# Designing a minibinder against a spider glutaredoxin

The target was a glutaredoxin domain-containing protein from the spider Oedothorax gibbosus, and the binder was a helical miniprotein of 93 residues. All structures and all effects of mutations described here were computed, not measured.

Target sequence: MEGISPEGMDEQQLDMYWRGASVELINKHRVLVFGKSTCPYCIRVKDLFKKLGVEFFAYEFDQEGDDGLRMKKAMHQYTGKTSVPQVFIKGKHIGGCDDTMSAHDKGEIQKLLQNGCS

Starting binder: GEEEEKELTKEVFKILEKIHKVNPGDAEDLYSDFQDLVEENPDKKELRKKGKKYAKDYLKEVKKNPKKSKKGKKKLAKIAKNFKKFLKKHILN

Backbone model:
Amino acid sequence: MEGISPEGMDEQQLDMYWRGASVELINKHRVLVFGKSTCPYCIRVKDLFKKLGVEFFAYEFDQEGDDGLRMKKAMHQYTGKTSVPQVFIKGKHIGGCDDTMSAHDKGEIQKLLQNGCS
Amino acid sequence: GEEEEKELTKEVFKILEKIHKVNPGDAEDLYSDFQDLVEENPDKKELRKKGKKYAKDYLKEVKKNPKKSKKGKKKLAKIAKNFKKFLKKHILN
């Protein structure tokens, strides 16, 4: 059931395809939030970036249908995490809501976004 | 429908938010899995009842021992494990 698609891909082929798609998405955006539009922890992370004036992309699993389920599995395979949010900054995995807030408090988000200036 | 779904999410989230202050990773994991199950399953009453019970048992234990003795920590881990098992069972339906 899992890993078999209408296109005839086996589990390994599908995993590789969606793992590739997740990496491409992570590298495409300066700040990527894997999340759900209805998750309060996701909203807190997005609010942080809004307050910082940082442009971000939120991939909302709950708005992507079957693709969202497949992308979420790829996120799990990549991060080892099933929970949302999962935050990436310039391709680096920061973590969930608590991890992101902690990174902000330590100045790590600002450092990652300002690398050329220091 | 929508009103009942909001109320279910609010009740469970309120409990998990208090757990989040003590153990953020577990609370975020449990909330995400619970939300997934609610979205995927039309019978939300069983999920609400058991999800609420497990979260409430965890919060009760945290309140009994705010400094979390070794026995208290072991009991909290067992409650979280059982909640996670319950959620995973319904995900694999």

The site lay around the target's Cys39, Pro40 and Tyr41. It took in the nearby Lys36, Thr38 and Arg44, Lys72 on a helix, a loop carrying Ser83 and Val84, and the helix start at Cys97 and Asp98. The binder met it mainly with helix 2, helped by helix 1. The starting design was the first lead.

1. The E28N, Y31L candidate was predicted to bind far worse and was dropped. The binder's Glu28 had rested against the target's Tyr41 and Cys97 and hydrogen-bonded to the backbone of Cys97 and Asp98, while its Tyr31 covered the target's Cys39, Pro40 and Tyr41. The candidate had no reliable placement, perhaps because Asn is shorter and uncharged and Leu lacks a flat ring.

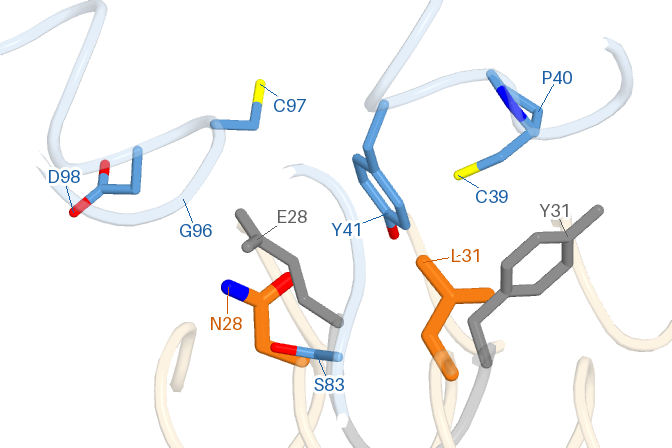
E28N and Y31L overlaid on the earlier pose near the target's Pro40, Tyr41 and Cys97, with old side chains gray, new ones orange and target residues blue. Each close-up shows one of several predicted models, with close polar atoms joined by dashes; the text goes by what most predictions agree on, which may be fewer bonds.

2. Bearing Q35E, E39K and K67R, the binder was expected to bind much less strongly, and its position became uncertain. Its Gln35 had hydrogen-bonded to the target's Thr38, its Glu39 had formed a salt bridge with the target's Lys36, and its Lys67 had no steady contact. Facing one lysine with another may have turned attraction into repulsion.

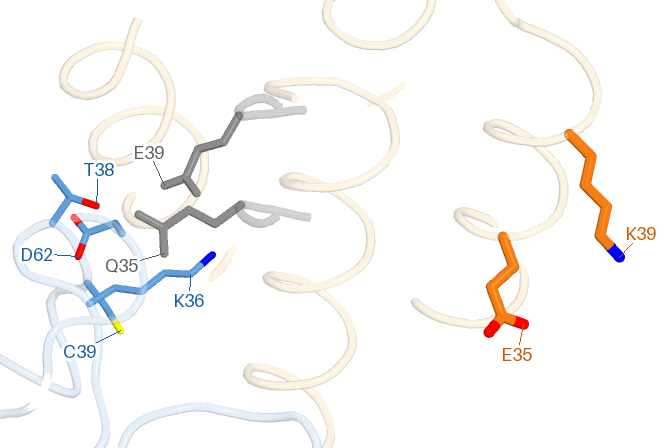
Q35E and E39K overlaid on the earlier pose by the target's Lys36 and Thr38.

3. With F13Y and E28V, predicted binding went down, and no clear pose emerged. The binder's Phe13 had lain against the target's Pro40 and Tyr41, where Tyr would add a polar hydroxyl. Val, meanwhile, cannot make the side-chain hydrogen bonds that Glu28 had made to the target's backbone.

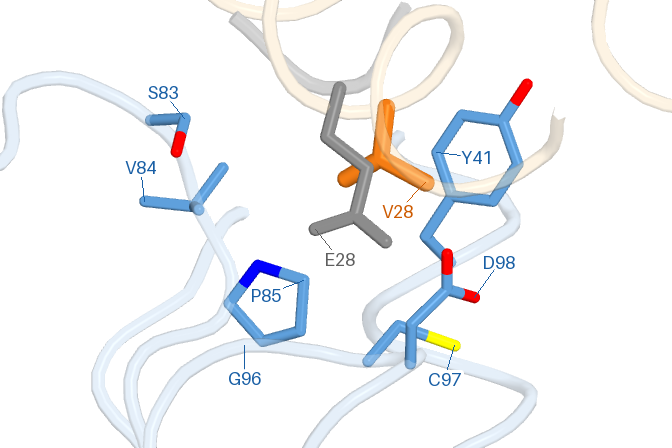
E28V beside the target's Tyr41, Cys97 and Asp98.

4. The modelled effect of E17F, D29E and E39Q on binding was strongly negative. The binder's Glu17 and Glu39 had paired with the target's Arg44 and Lys36, and its Asp29 had hydrogen-bonded to the target's Ser83. Removing the charge from both salt bridges could explain why the candidate found no settled position.

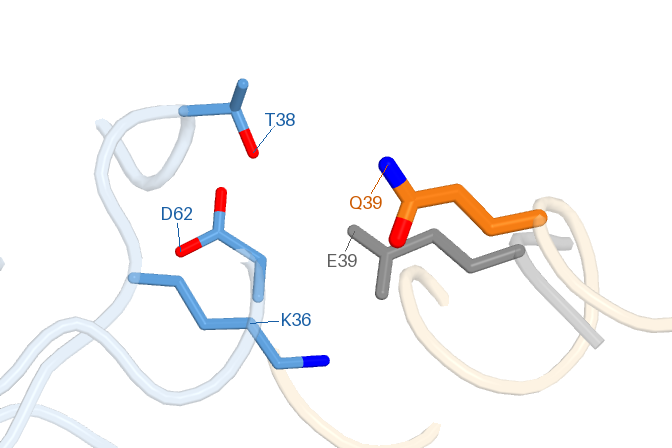
E39Q overlaid on the earlier pose near the target's Lys36 and Thr38.

5. The E28S, D36W candidate was another drop, computed to bind far worse and lacking a trustworthy pose. The binder's Asp36 had bridged the target's Lys36 and Lys72. Trp offers those lysines no negative charge, and Ser probably falls short of the target backbone that Glu28 had reached.

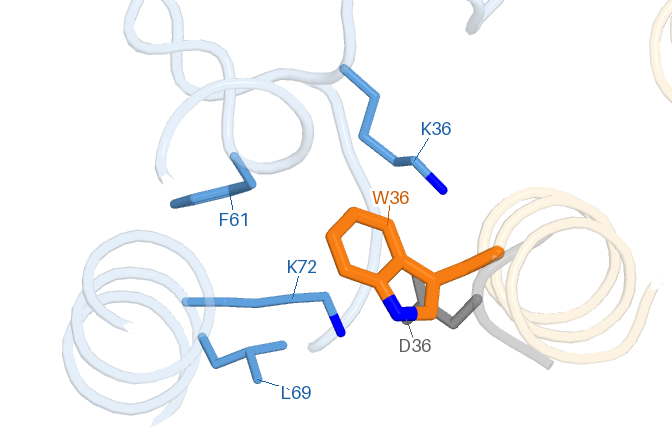
D36W among the target's Lys36, Phe61, Leu69 and Lys72.

6. Carrying E17N, D29E and Y31R, the binder was predicted to hold much less strongly and could not be placed with confidence. Asn gave up the charge facing the target's Arg44, and Glu lengthened the side chain at the target's Ser83. Arg put a charge where Tyr31 had covered a largely nonpolar patch, plausibly a poor match.

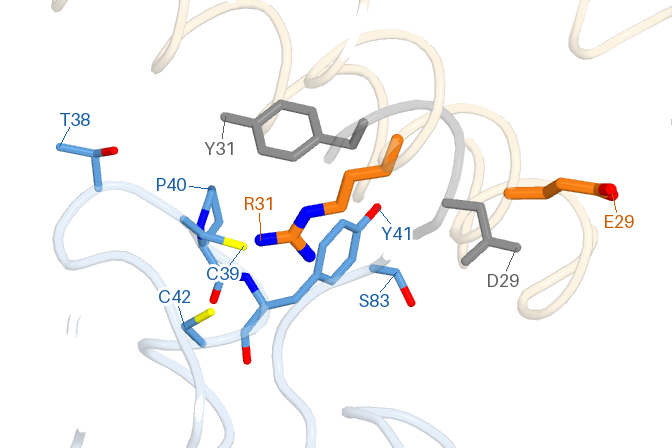
Y31R and D29E overlaid on the earlier pose by the target's Pro40, Tyr41 and Ser83.

7. With D29N and D36E, expected binding fell sharply, and the pose was left unresolved. Both mutations were mild: Asn can still hydrogen-bond to a partner like the target's Ser83, and Glu keeps the charge that attracted its Lys36 and Lys72. The result hinted that charge at binder position 29, or length at 36, mattered.

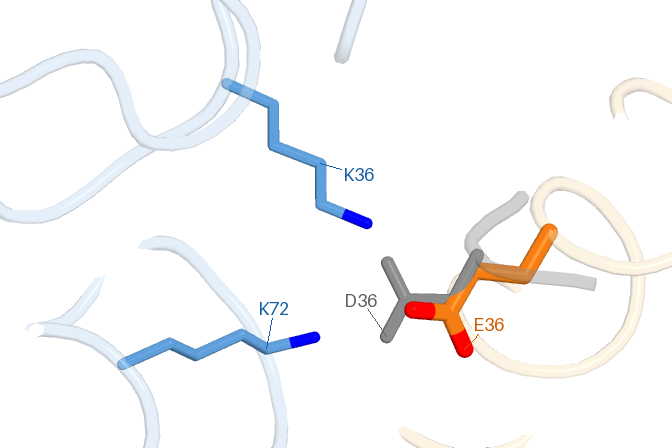
D36E near the target's Lys36 and Lys72.

8. The predicted effect of P24A, A27L and E39R was heavily negative, with no dependable pose. The binder's Pro24 had leaned on the target's Asp98, and its Ala27 had only grazed the target's Tyr41. Ala may have loosened the loop and Leu crowded the tyrosine, while Arg reversed the charge facing the target's Lys36.

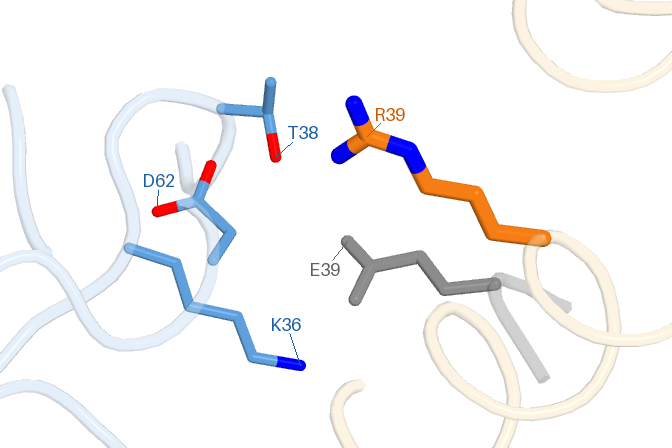
E39R overlaid on the earlier pose near the target's Lys36 and Thr38.

9. The H20N, E28F candidate was modelled as a far worse binder and set aside. The binder's His20 and Glu28 had both touched the target's Tyr41. Asn removed a ring from that contact, and Phe added one but could not supply Glu28's hydrogen bonds. The resulting pose was too uncertain to interpret.

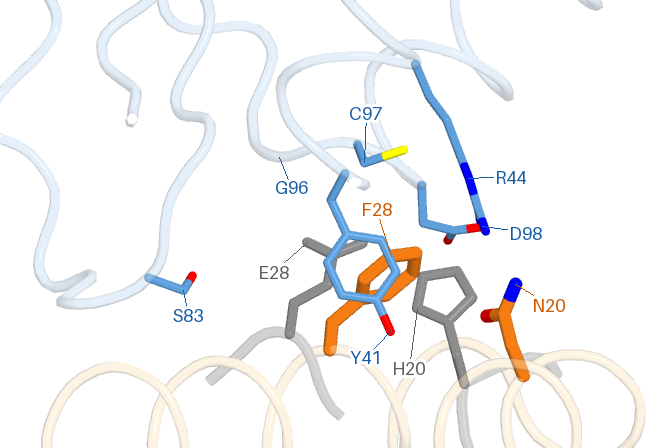
E28F and H20N overlaid on the earlier pose around the target's Tyr41, Cys97 and Asp98.

10. With E17H and E28D in place, the binder was expected to bind much less strongly and had no convincing placement. His is a poor substitute for an acid opposite the target's Arg44. Asp kept the charge of Glu28 but is one carbon shorter, so reach toward the target's backbone may have mattered too.

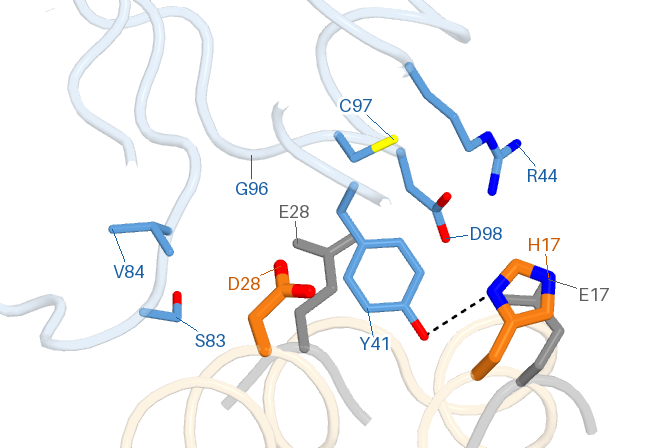
E28D and E17H near the target's Tyr41, Arg44, Cys97 and Asp98.

11. On introducing A27L and D36A, computed binding dropped steeply, and the pose was again doubtful. Leu added bulk beside the target's Tyr41, while Ala removed the acid shared by the target's Lys36 and Lys72. Either could have been responsible.

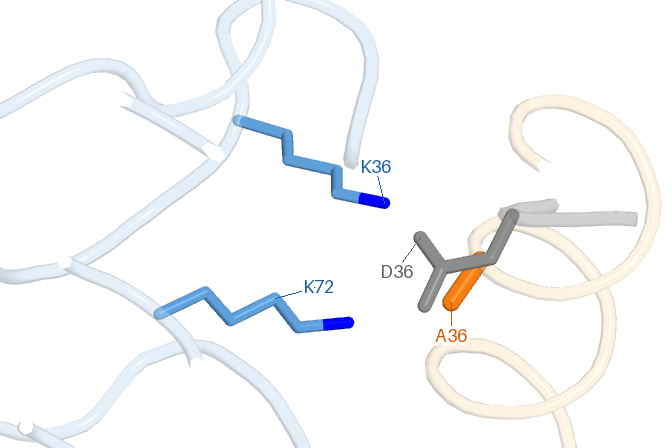
D36A by the target's Lys36 and Lys72.

12. The effect of K44D, E46K and L59E on predicted binding was strongly positive, and this candidate became the current lead. These binder positions, one in a loop and two in helix 3, had no steady target contact before or after. Elsewhere, the binder's Ser32 gained side-chain packing against the target's Val84, and its Tyr31 lost touch with the target's Cys39. The contacts did not explain so large a gain, though an effect on the binder's own fold was possible.

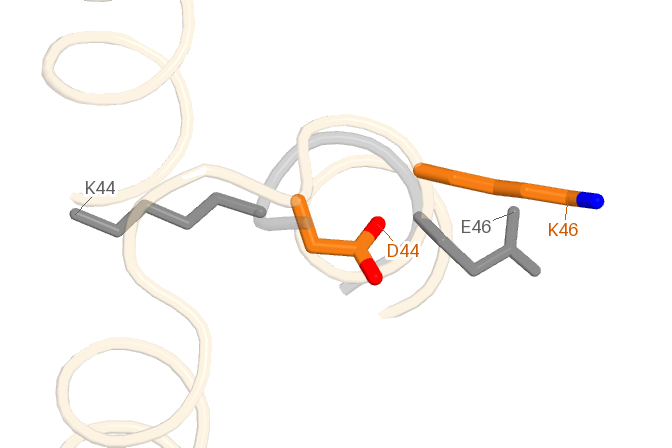
K44D and E46K, with the old binder overlaid on the new pose and no target residue close enough to draw.

13. The Y31M, Q35Y candidate was predicted to bind far worse than the new lead and was discarded without a reliable pose. Flexible Met replaced the ring lying on the target's Pro40 and Tyr41, and bulky Tyr replaced the amide bonded to its Thr38. Both may have spoiled a close fit.

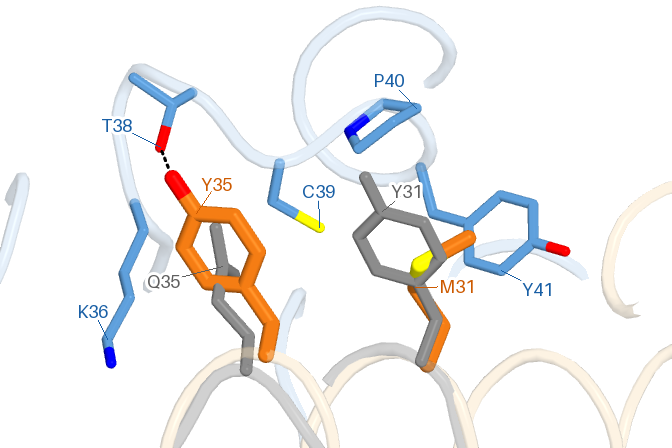
Q35Y and Y31M by the target's Thr38, Pro40 and Tyr41.

14. Bearing D36W and K88L, the binder was computed to bind much less strongly. Its Trp36 nestled against the target's Lys36, Phe61, Leu69 and Lys72, but the salt bridges to the lysines were gone. Its Leu88 pressed on the target's Thr82, which Lys88 had only brushed, and its Asp33 gained contact with the target's Ser83. The added packing apparently could not make up for the lost charge pairing.

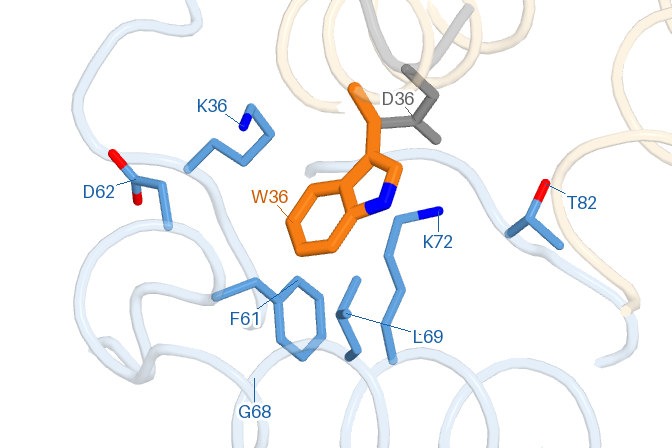
D36W among the target's Lys36, Phe61, Leu69 and Lys72.

15. With A27L, E28T and Y31L, modelled binding went far down, and no firm pose remained. All three binder positions had bordered the target's Tyr41, and Glu28 had also lain against its Gly96 and Cys97. Short Thr probably could not keep the backbone hydrogen bonds, while the leucines reshaped the surface offered to the tyrosine.

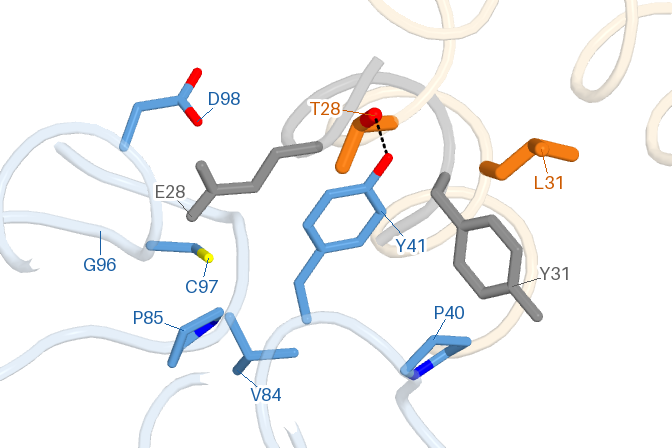
E28T and Y31L near the target's Pro40, Tyr41, Gly96 and Cys97.

16. The expected effect of S32D and E39K was sharply negative, leaving the binder's placement unclear. Its small Ser32 had tucked against the target's Ser83 and Val84 and hydrogen-bonded to the Val84 backbone, a spot that may not admit a larger, charged group. Lys again replaced the acid paired with the target's Lys36.

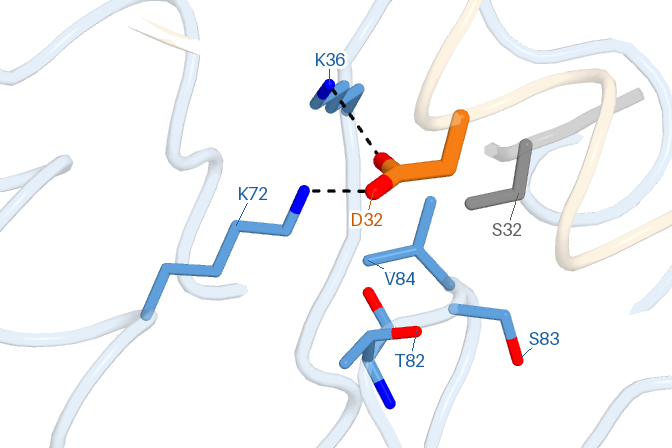
S32D beside the target's Ser83 and Val84.

17. The K45L, S69T candidate was a keeper, predicted to bind far better than the current lead. Neither binder position, in helix 3 and a loop respectively, touched the target steadily before or after. The changes centred on the target's Asp98: the binder's His20 now lay against it and hydrogen-bonded to it, Pro24 lost contact, and Glu28 sat close to its like charge. The new hydrogen bond may have helped, but how the mutations produced it was not evident.

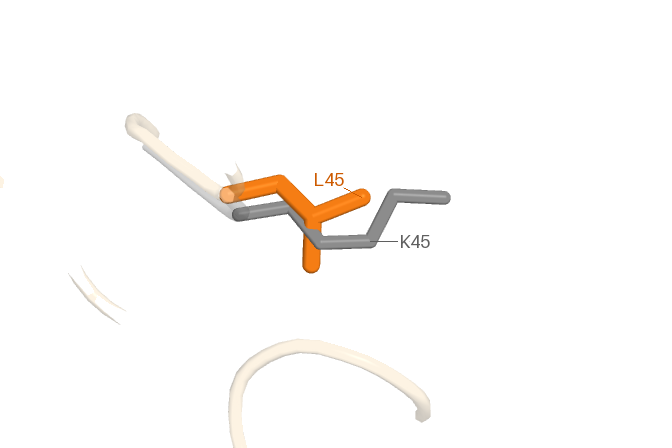
K45L, with no target residue close enough to draw.

Candidate 17 was the best overall, carrying K44D, E46K, L59E, K45L and S69T. It had a confidently modelled interface and was predicted to bind far better than the start.

Final binder: GEEEEKELTKEVFKILEKIHKVNPGDAEDLYSDFQDLVEENPDDLKLRKKGKKYAKDYEKEVKKNPKKTKKGKKKLAKIAKNFKKFLKKHILN

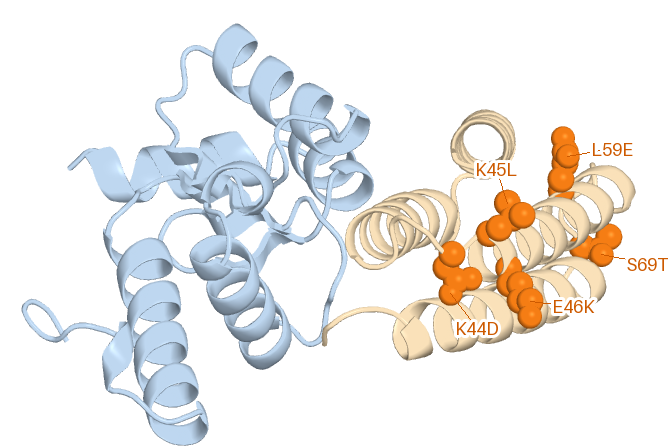
The final complex, with the target pale blue, the binder pale orange and side chains that differ from the start as orange spheres.

In the final model, binder helix 2 carried the interface. Mutations always came in groups, so the preferences at single positions are inferences. The predictions favor a long acid at binder position 28, reaching the backbone of the target's Cys97 and Asp98, and an aromatic ring at 31 against its Pro40 and Tyr41. They favor small Ser at 32 by the target's Val84 and Gln at 35 for its Thr38.

They also favor acids facing the target's lysines: Asp29 for Lys81 and neighbouring Ser83, Asp36 for Lys36 and Lys72, and Glu39 for Lys36. At the edges, the binder's His20 met the target's Tyr41 and Asp98, its Asp33 bonded to the target's Thr82, and its Leu92 and Asn93 rested on the target's Leu69 and His76.

The predictions argue against reversing or removing those acidic charges, shortening Glu28, replacing the Tyr31 ring, or trading salt bridges for bulk. They favor keeping this binding face intact and exploring positions away from it, where both computed gains arose.